# Swapping side chains on a minibinder for a DUF3572 protein

The starting design was a helical minibinder of 87 residues, modelled with its second and third helices against a DUF3572 domain-containing protein from Alphaproteobacteria. All structures and binding effects here were computed, and it would take experiments to confirm them.

Target sequence: MTPDTAQTIALQSAGFIFQEDDIRDRFMALSGVDVDDIRARIADPAFLASILEFLVNFEPDLMACAETLGEKPETLVAAWRTLGGGNGQDW

Starting design: PSFEELLKKAKNAVKEGYEILEKIKKYAKFPGKENTLKKLEKSLKKVEKEIEEAKKAKDKKKAIRIAISKAELFVIVYGIILKLFAN

A model of the two together, with the target as the first chain:
Amino acid sequence: MTPDTAQTIALQSAGFIFQEDDIRDRFMALSGVDVDDIRARIADPAFLASILEFLVNFEPDLMACAETLGEKPETLVAAWRTLGGGNGQDW
Amino acid sequence: PSFEELLKKAKNAVKEGYEILEKIKKYAKFPGKENTLKKLEKSLKKVEKEIEEAKKAKDKKKAIRIAISKAELFVIVYGIILKLFAN
Repeated sequence: MTPDTAQTIALQSAGFIFQEDDIRDRFMALSGVDVDDIRARIADPAFLASILEFLVNFEPDLMACAETLGEKPETLVAAWRTLGGGNGQDW
Repeated sequence: PSFEELLKKAKNAVKEGYEILEKIKKYAKFPGKENTLKKLEKSLKKVEKEIEEAKKAKDKKKAIRIAISKAELFVIVYGIILKLFAN
């Protein structure tokens, strides 16, 4: 999976998260980011990796996002890995 | 900022959201577009309703700031998606 494809999947996943009130509120509470932080960081691969990590860490949201995007859950995990997720280097 | 200034900011963000939505409908192609468009329209209509409800809220500034945040997040994400998928 290319970095560009992984970033695209992460952006669509961010769209899913931010449109769902409960999921959005959980993400923002857990990460401590506000809208201005998101605006500054949304194109940053490390931030997009954190978007996917949020989903990977909670299977119900991962599955719902994958279904909404028309993707397999494994594809979202692969995008997370491509952006450097799961190493000690994220965040 | 006054409630009137925040209200104007909320309305402007929703207007920008609808402009992005129309451009996505017209120019963008990506998997799941039809379902995404339905959710996006519903989301913007919900924010519009929340703006009207904020006028009646006990804490009007808090209510309108929530609506602003939702509209701005929409614009941030779908503005980039439009840029990437419009051909």

On binder helix 3, L73, I76, V77, I80 and I81 covered a largely nonpolar surface that included the target's L11, F18, V35, I38 and I42. Nearby, the binder's K70 and E72 formed salt bridges with target D21 and R39, respectively. Helix 2 ran past the target's Q19, E20, D21 and T68. Each round swapped binder residues in the parent sequence, meaning the best design so far, and was judged against it.

1. With K70E, the model suggested, the binder might well hold the target far less avidly. The lysine on helix 3 had paired with target D21 while resting against the like-charged R24. Glutamate put a negative charge beside D21 and made no bridge to R24, so the likely cost was a lost charge pair with nothing to replace it.

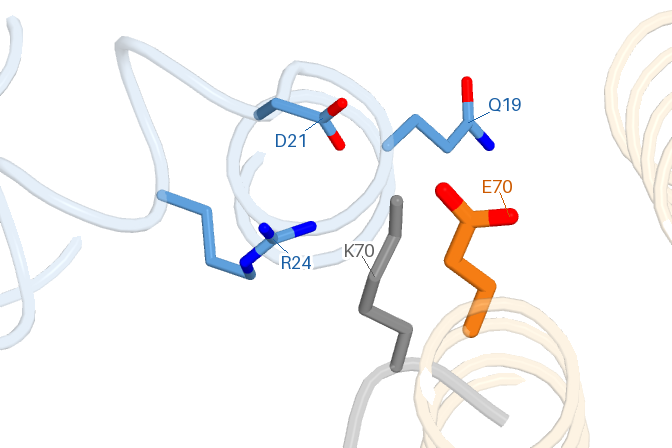
K70E near target Q19, D21 and R24, with the old side chain gray, the new one orange and target residues blue. These views use one predicted model apiece and draw its polar contacts as dashes; the discussion ignores those that don't recur across predictions.

2. Think of L73R with Y78R as a large predicted downgrade to binding. The leucine had nestled among target F18, R24, V35 and I38, while the tyrosine had touched target G15 and hydrogen-bonded to Q19. The variant could not be placed reliably. Burying charge there was plausibly costly, though neither arginine was tested alone.

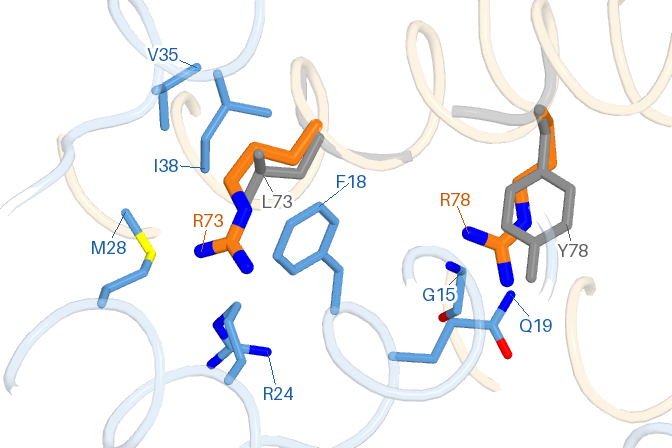
L73R and Y78R, laid onto the parent's pose, with target G15, F18, Q19, R24, M28, V35 and I38.

3. With K39M in place, the binder was predicted to outbind the parent sequence. This helix 2 position gave up a salt bridge to target E20, kept its contact with T68 and reached F16. Methionine's flexible, nonpolar chain against an aromatic ring was probably worth more than the charge pair. The swap was carried forward.

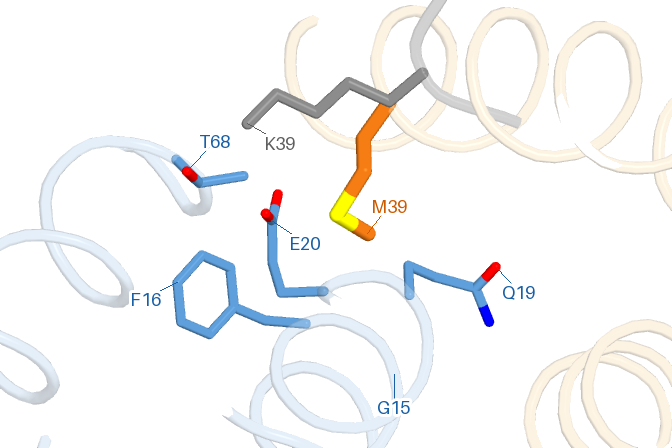
K39M with target G15, F16, Q19, E20 and T68.

4. The prediction flagged I76Q as probably far looser than the parent sequence. Isoleucine had pressed against target R39 and I42 from the middle of helix 3. The variant gave no trustworthy binding arrangement to inspect, but a polar amide presumably made a poor substitute for that hydrocarbon packing.

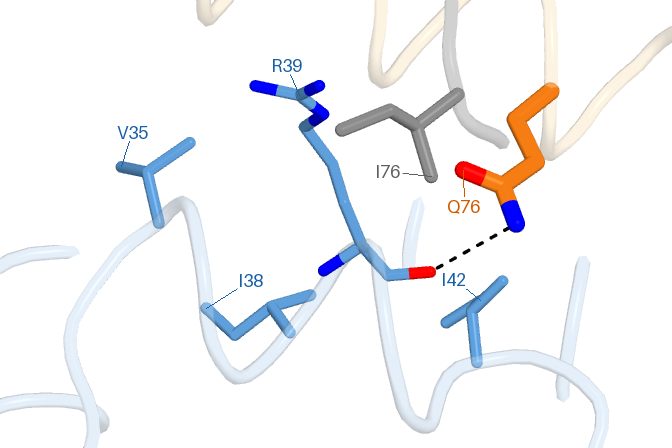
I76Q with target V35, I38, R39 and I42.

5. The V77M swap badly hurt predicted binding. Valine had sat against target F18, whereas methionine reached toward L11, A14 and I42. The binder's K70 and L73 also stopped packing against target R24, which suggested that the longer side chain disturbed the seating of helix 3.

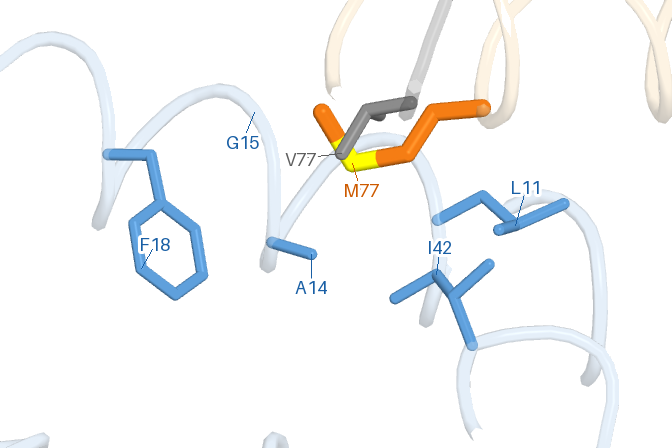
V77M with target L11, A14, G15, F18 and I42.

6. For S43T, I80Q, I81T and F85Q together, predicted affinity was classed as improved. Binder T43 preserved a hydrogen bond to target Q19, and Q80 still lay against target L11 and I42 while adding A43. Binder T81 and Q85 traded packing for hydrogen bonds to target Q12 and T8, respectively. Polar partners may have suited that edge of the site, but no single swap could be credited. All four were kept.

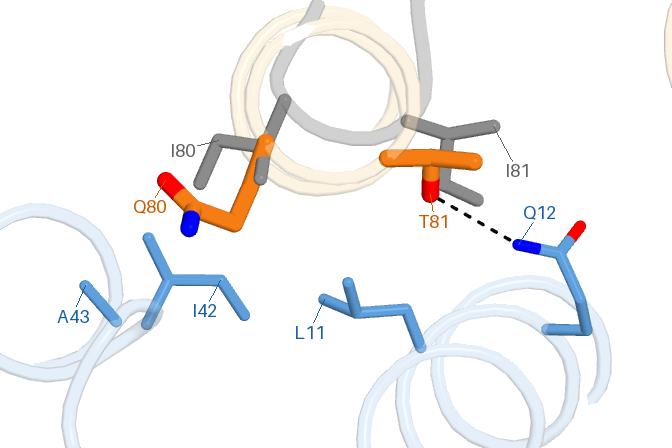
I80Q and I81T with target L11, Q12, I42 and A43.

7. With K70E and T81W, the modelled binder might well hold the target just as before. This time the glutamate bridged to target R24, and binder K46 paired with target D21. The tryptophan lost threonine's hydrogen bond but spread across target T8, L11 and Q12. Either the new charge pairs or the extra packing could have offset the penalty from round 1. Neither swap was retained.

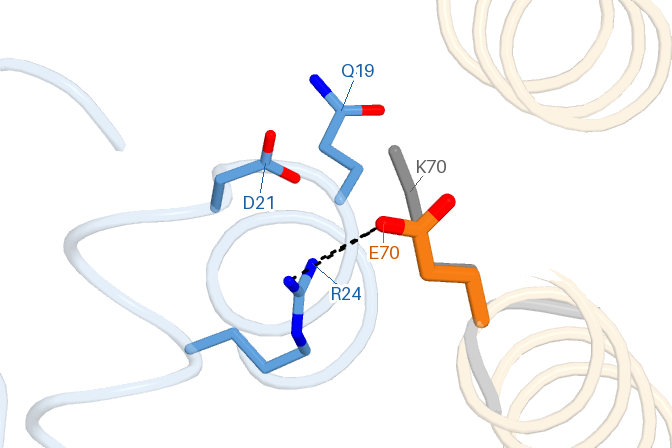
K70E with target Q19, D21 and R24.

8. Think of L73F plus L84T as a steep downgrade in computed binding. Phenylalanine retained all of leucine's neighbors and added target M28, while threonine, near the end of helix 3, lost the packing against target Q7. Crowding by the ring or the loss at Q7 could have been responsible, and the contacts did not settle which.

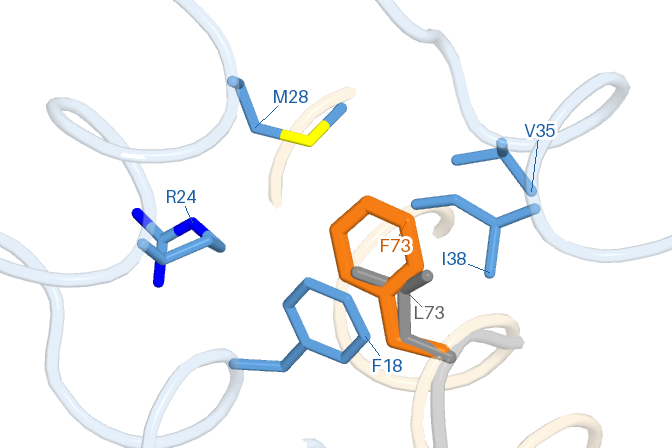
L73F with target F18, R24, M28, V35 and I38.

9. With T36M, M39S, L73W and Q85S in place, the binder was predicted to fall far short of the parent sequence. Binder M36 gained packing against target Q12, but S39 let go of target G15, F16 and T68. Tryptophan reached target M28 at the expense of R24 and V35, and binder S85 lost the hydrogen bond to target T8. With several anchors disturbed at once, the blame could not be divided.

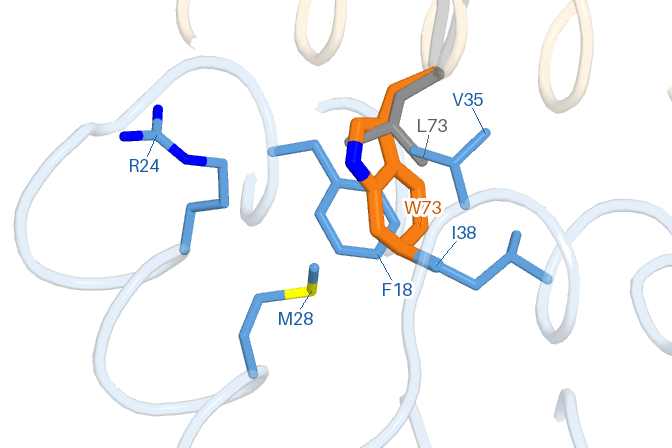
L73W with target F18, R24, M28, V35 and I38.

10. The prediction flagged Q85N as probably tighter than the parent sequence. Both amides hydrogen-bonded to target T8, but asparagine is one carbon shorter. It may have let the binder settle closer, since binder N35 gained a hydrogen bond to the backbone of target L69, T36 gained one to target Q12, and F74 met target G15. The swap joined the parent sequence.

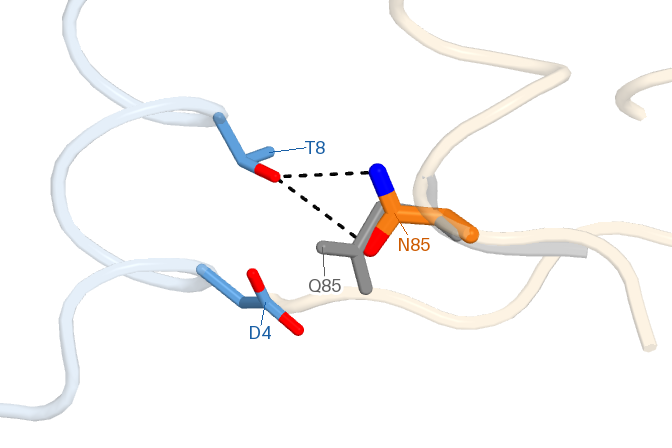
Q85N with target D4 and T8.

11. The F74Y swap was neutral for predicted binding. Either ring on helix 3 lay against target G15, F18 and Q19, and tyrosine added a hydrogen bond to the G15 backbone. A polar group must shed water to make such a bond, which may explain the lack of net gain. Phenylalanine stayed.

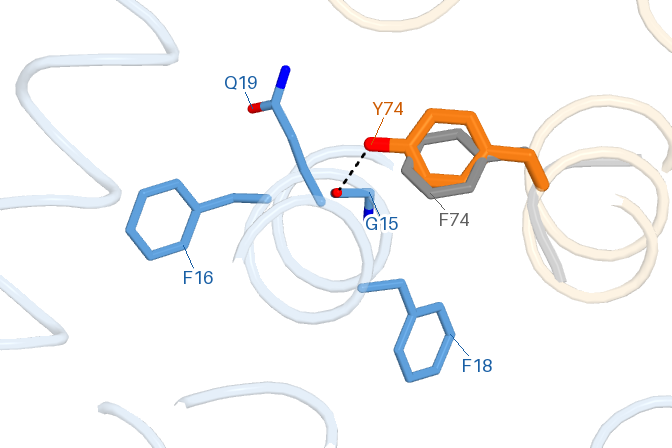
F74Y with target G15, F16, F18 and Q19.

12. For L73F with I76K, computed affinity was classed as severely compromised. Position 73 lost target R24, position 76 lost target I38, and the neighboring binder V77 slipped off target A14 and F18. A bulkier ring and a new charge probably fitted this nonpolar patch poorly, although their effects could not be separated.

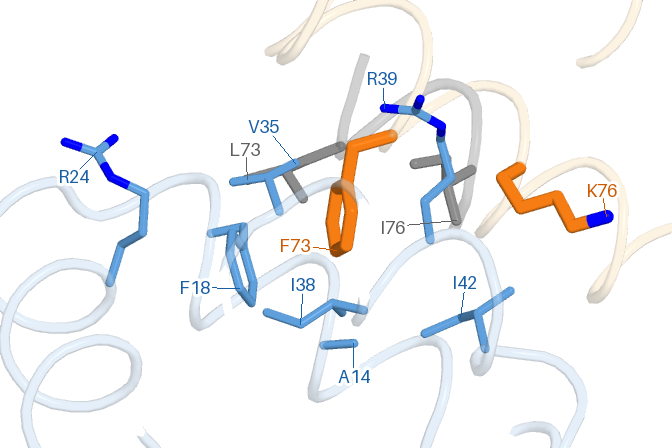
L73F and I76K with target A14, F18, R24, V35, I38, R39 and I42.

13. With K70D, the binder was expected to hold the target much as before. Aspartate sat near the like-charged target D21 but bridged to R24, while binder K46 took over the pairing with D21. As in round 7, an acid at position 70 seemed tolerable when both target charges found partners. The parent sequence kept its lysine.

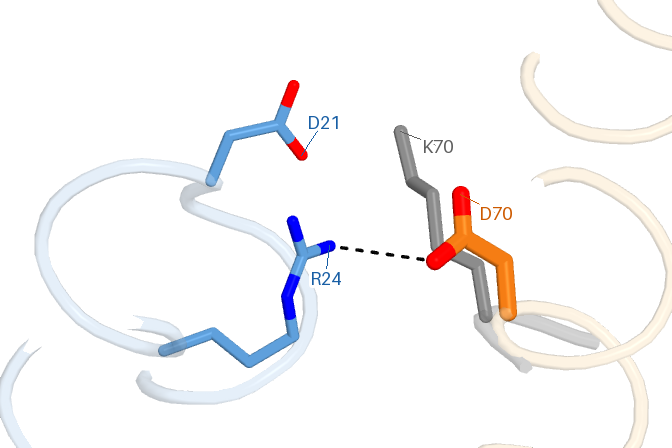
K70D with target D21 and R24.

14. Think of N35V with T81I as a predicted upgrade to binding. On helix 2, valine gave up the hydrogen bond to the backbone of target L69 but still leaned on that residue. Binder T81 had by now only grazed target L11, and returning to isoleucine restored packing against L11 and Q12. Better nonpolar contact at either site could have explained the gain, and both swaps were carried forward.

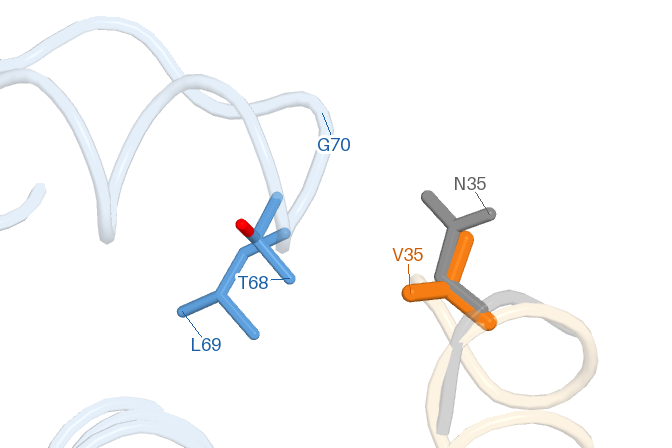
N35V with target T68, L69 and G70.

15. With V35R, K42N, F74I and N85Q in place, the modelled binder appeared to match the parent sequence. Arginine hydrogen-bonded to the backbone of target E67 and T68, and glutamine maintained the bond to target T8. Binder N42 and I74 made no lasting contact, which at position 74 meant losing target G15, F18 and Q19. Gains and losses may have cancelled, and the set was dropped.

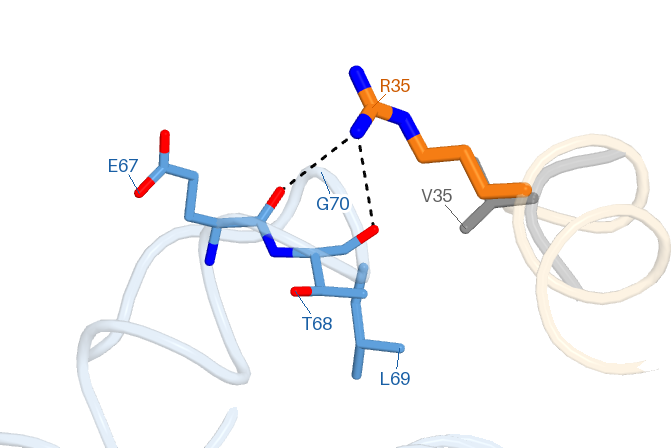
V35R with target E67, T68, L69 and G70.

16. The prediction flagged V35I with Q80E as probably indistinguishable from the parent sequence. Isoleucine touched target L69 as valine had, and glutamate kept glutamine's contacts with target L11, I42 and A43. The carbon stem that glutamate and glutamine share may have mattered more than the tip. Neither swap was adopted.

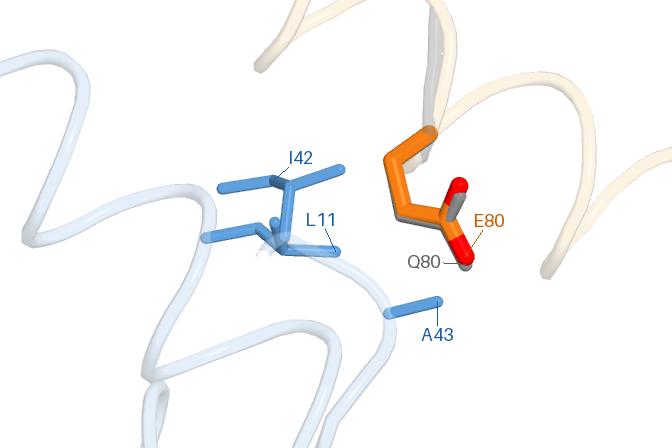
Q80E with target L11, I42 and A43.

17. The L84K swap left computed binding about the same. Lysine preserved leucine's packing against target Q7, hydrogen-bonded to it and formed a salt bridge with target D4. Meanwhile, binder M39 and F74 lost touch with target G15. Those losses, or competition from water at the rim, may have absorbed the benefit. Leucine remained.

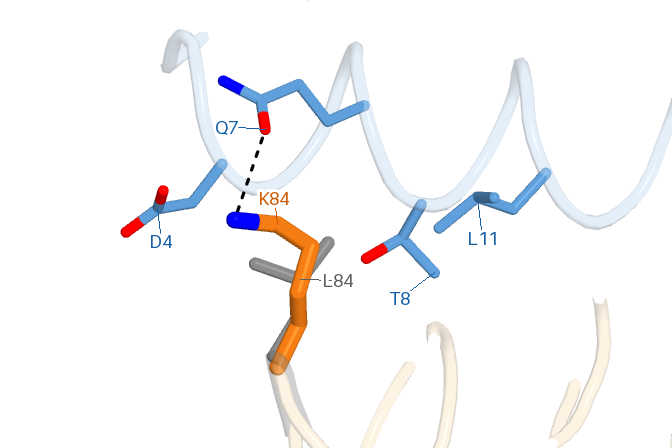
L84K with target D4, Q7, T8 and L11.

18. For P31L with L84E, predicted affinity was classed as compromised. Replacing the binder's loop proline removed a backbone hydrogen bond to target Q12, and glutamate only brushed target Q7 and L11. Binder T36 also lost its bond to Q12, and M39 left target G15 and F16. A more flexible loop or poorer packing at position 84 could have been the cause.

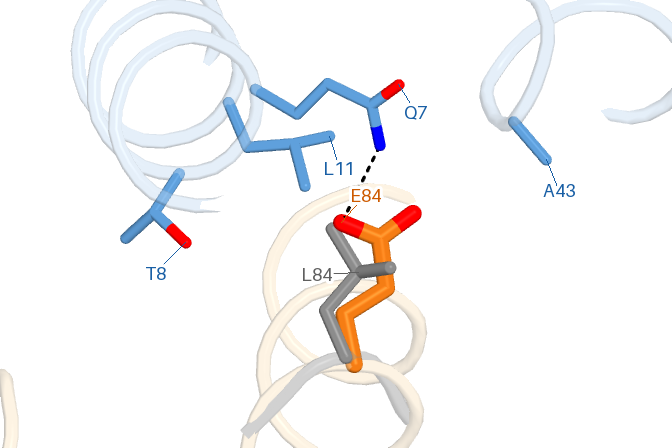
L84E with target Q7, T8, L11 and A43.

19. With T43L, the model suggested, the binder might well grip the target just as before. Threonine's hydrogen bond from helix 2 to target Q19 gave way to leucine packing against the same residue, apparently a roughly even trade. The parent sequence was unchanged.

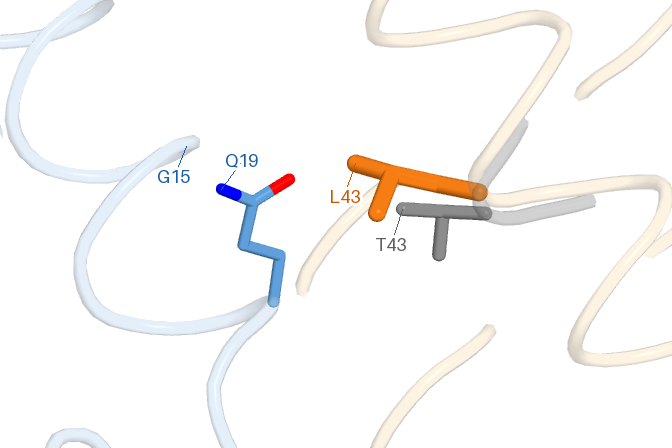
T43L with target G15 and Q19.

The best design came from round 14 and was predicted to bind far better than the start. It carried N35V, K39M, S43T, I80Q and F85N, with position 81 back at isoleucine.

Final design: PSFEELLKKAKNAVKEGYEILEKIKKYAKFPGKEVTLKMLEKTLKKVEKEIEEAKKAKDKKKAIRIAISKAELFVIVYGQILKLNAN

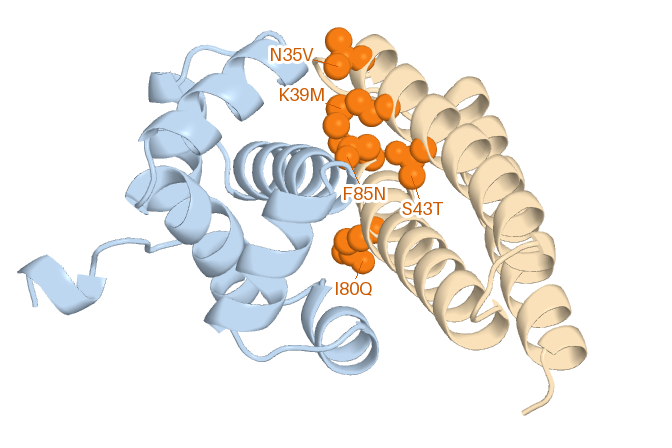
The whole final complex, with the target pale blue, the binder pale orange and side chains that differ from the start as orange spheres.

The predictions favored a closely fitted nonpolar core on binder helix 3: leucine at 73 against target F18, V35 and I38, isoleucine at 76 against target I38, R39 and I42, and a small valine at 77 against target L11, A14 and F18. On helix 2, they preferred methionine to lysine at 39, facing target F16 and T68. Branched nonpolar residues at binder positions 35 and 81 were favored as a pair.

Around that core, the predictions favored a short amide at 85 to hydrogen-bond with target T8. Position 70 accepted either charge when target D21 kept a partner and any acid paired with target R24. Position 84 did equally well with leucine or lysine, both of which lay against target Q7, and extra polar bonds from 74 or 84 brought no clear gain.

The things to avoid were extra length at 77, a polar side chain at 76 and, probably, bulk or charge at 73. Position 73 was only ever changed alongside others, but every variant that gave up its leucine was predicted to bind far worse.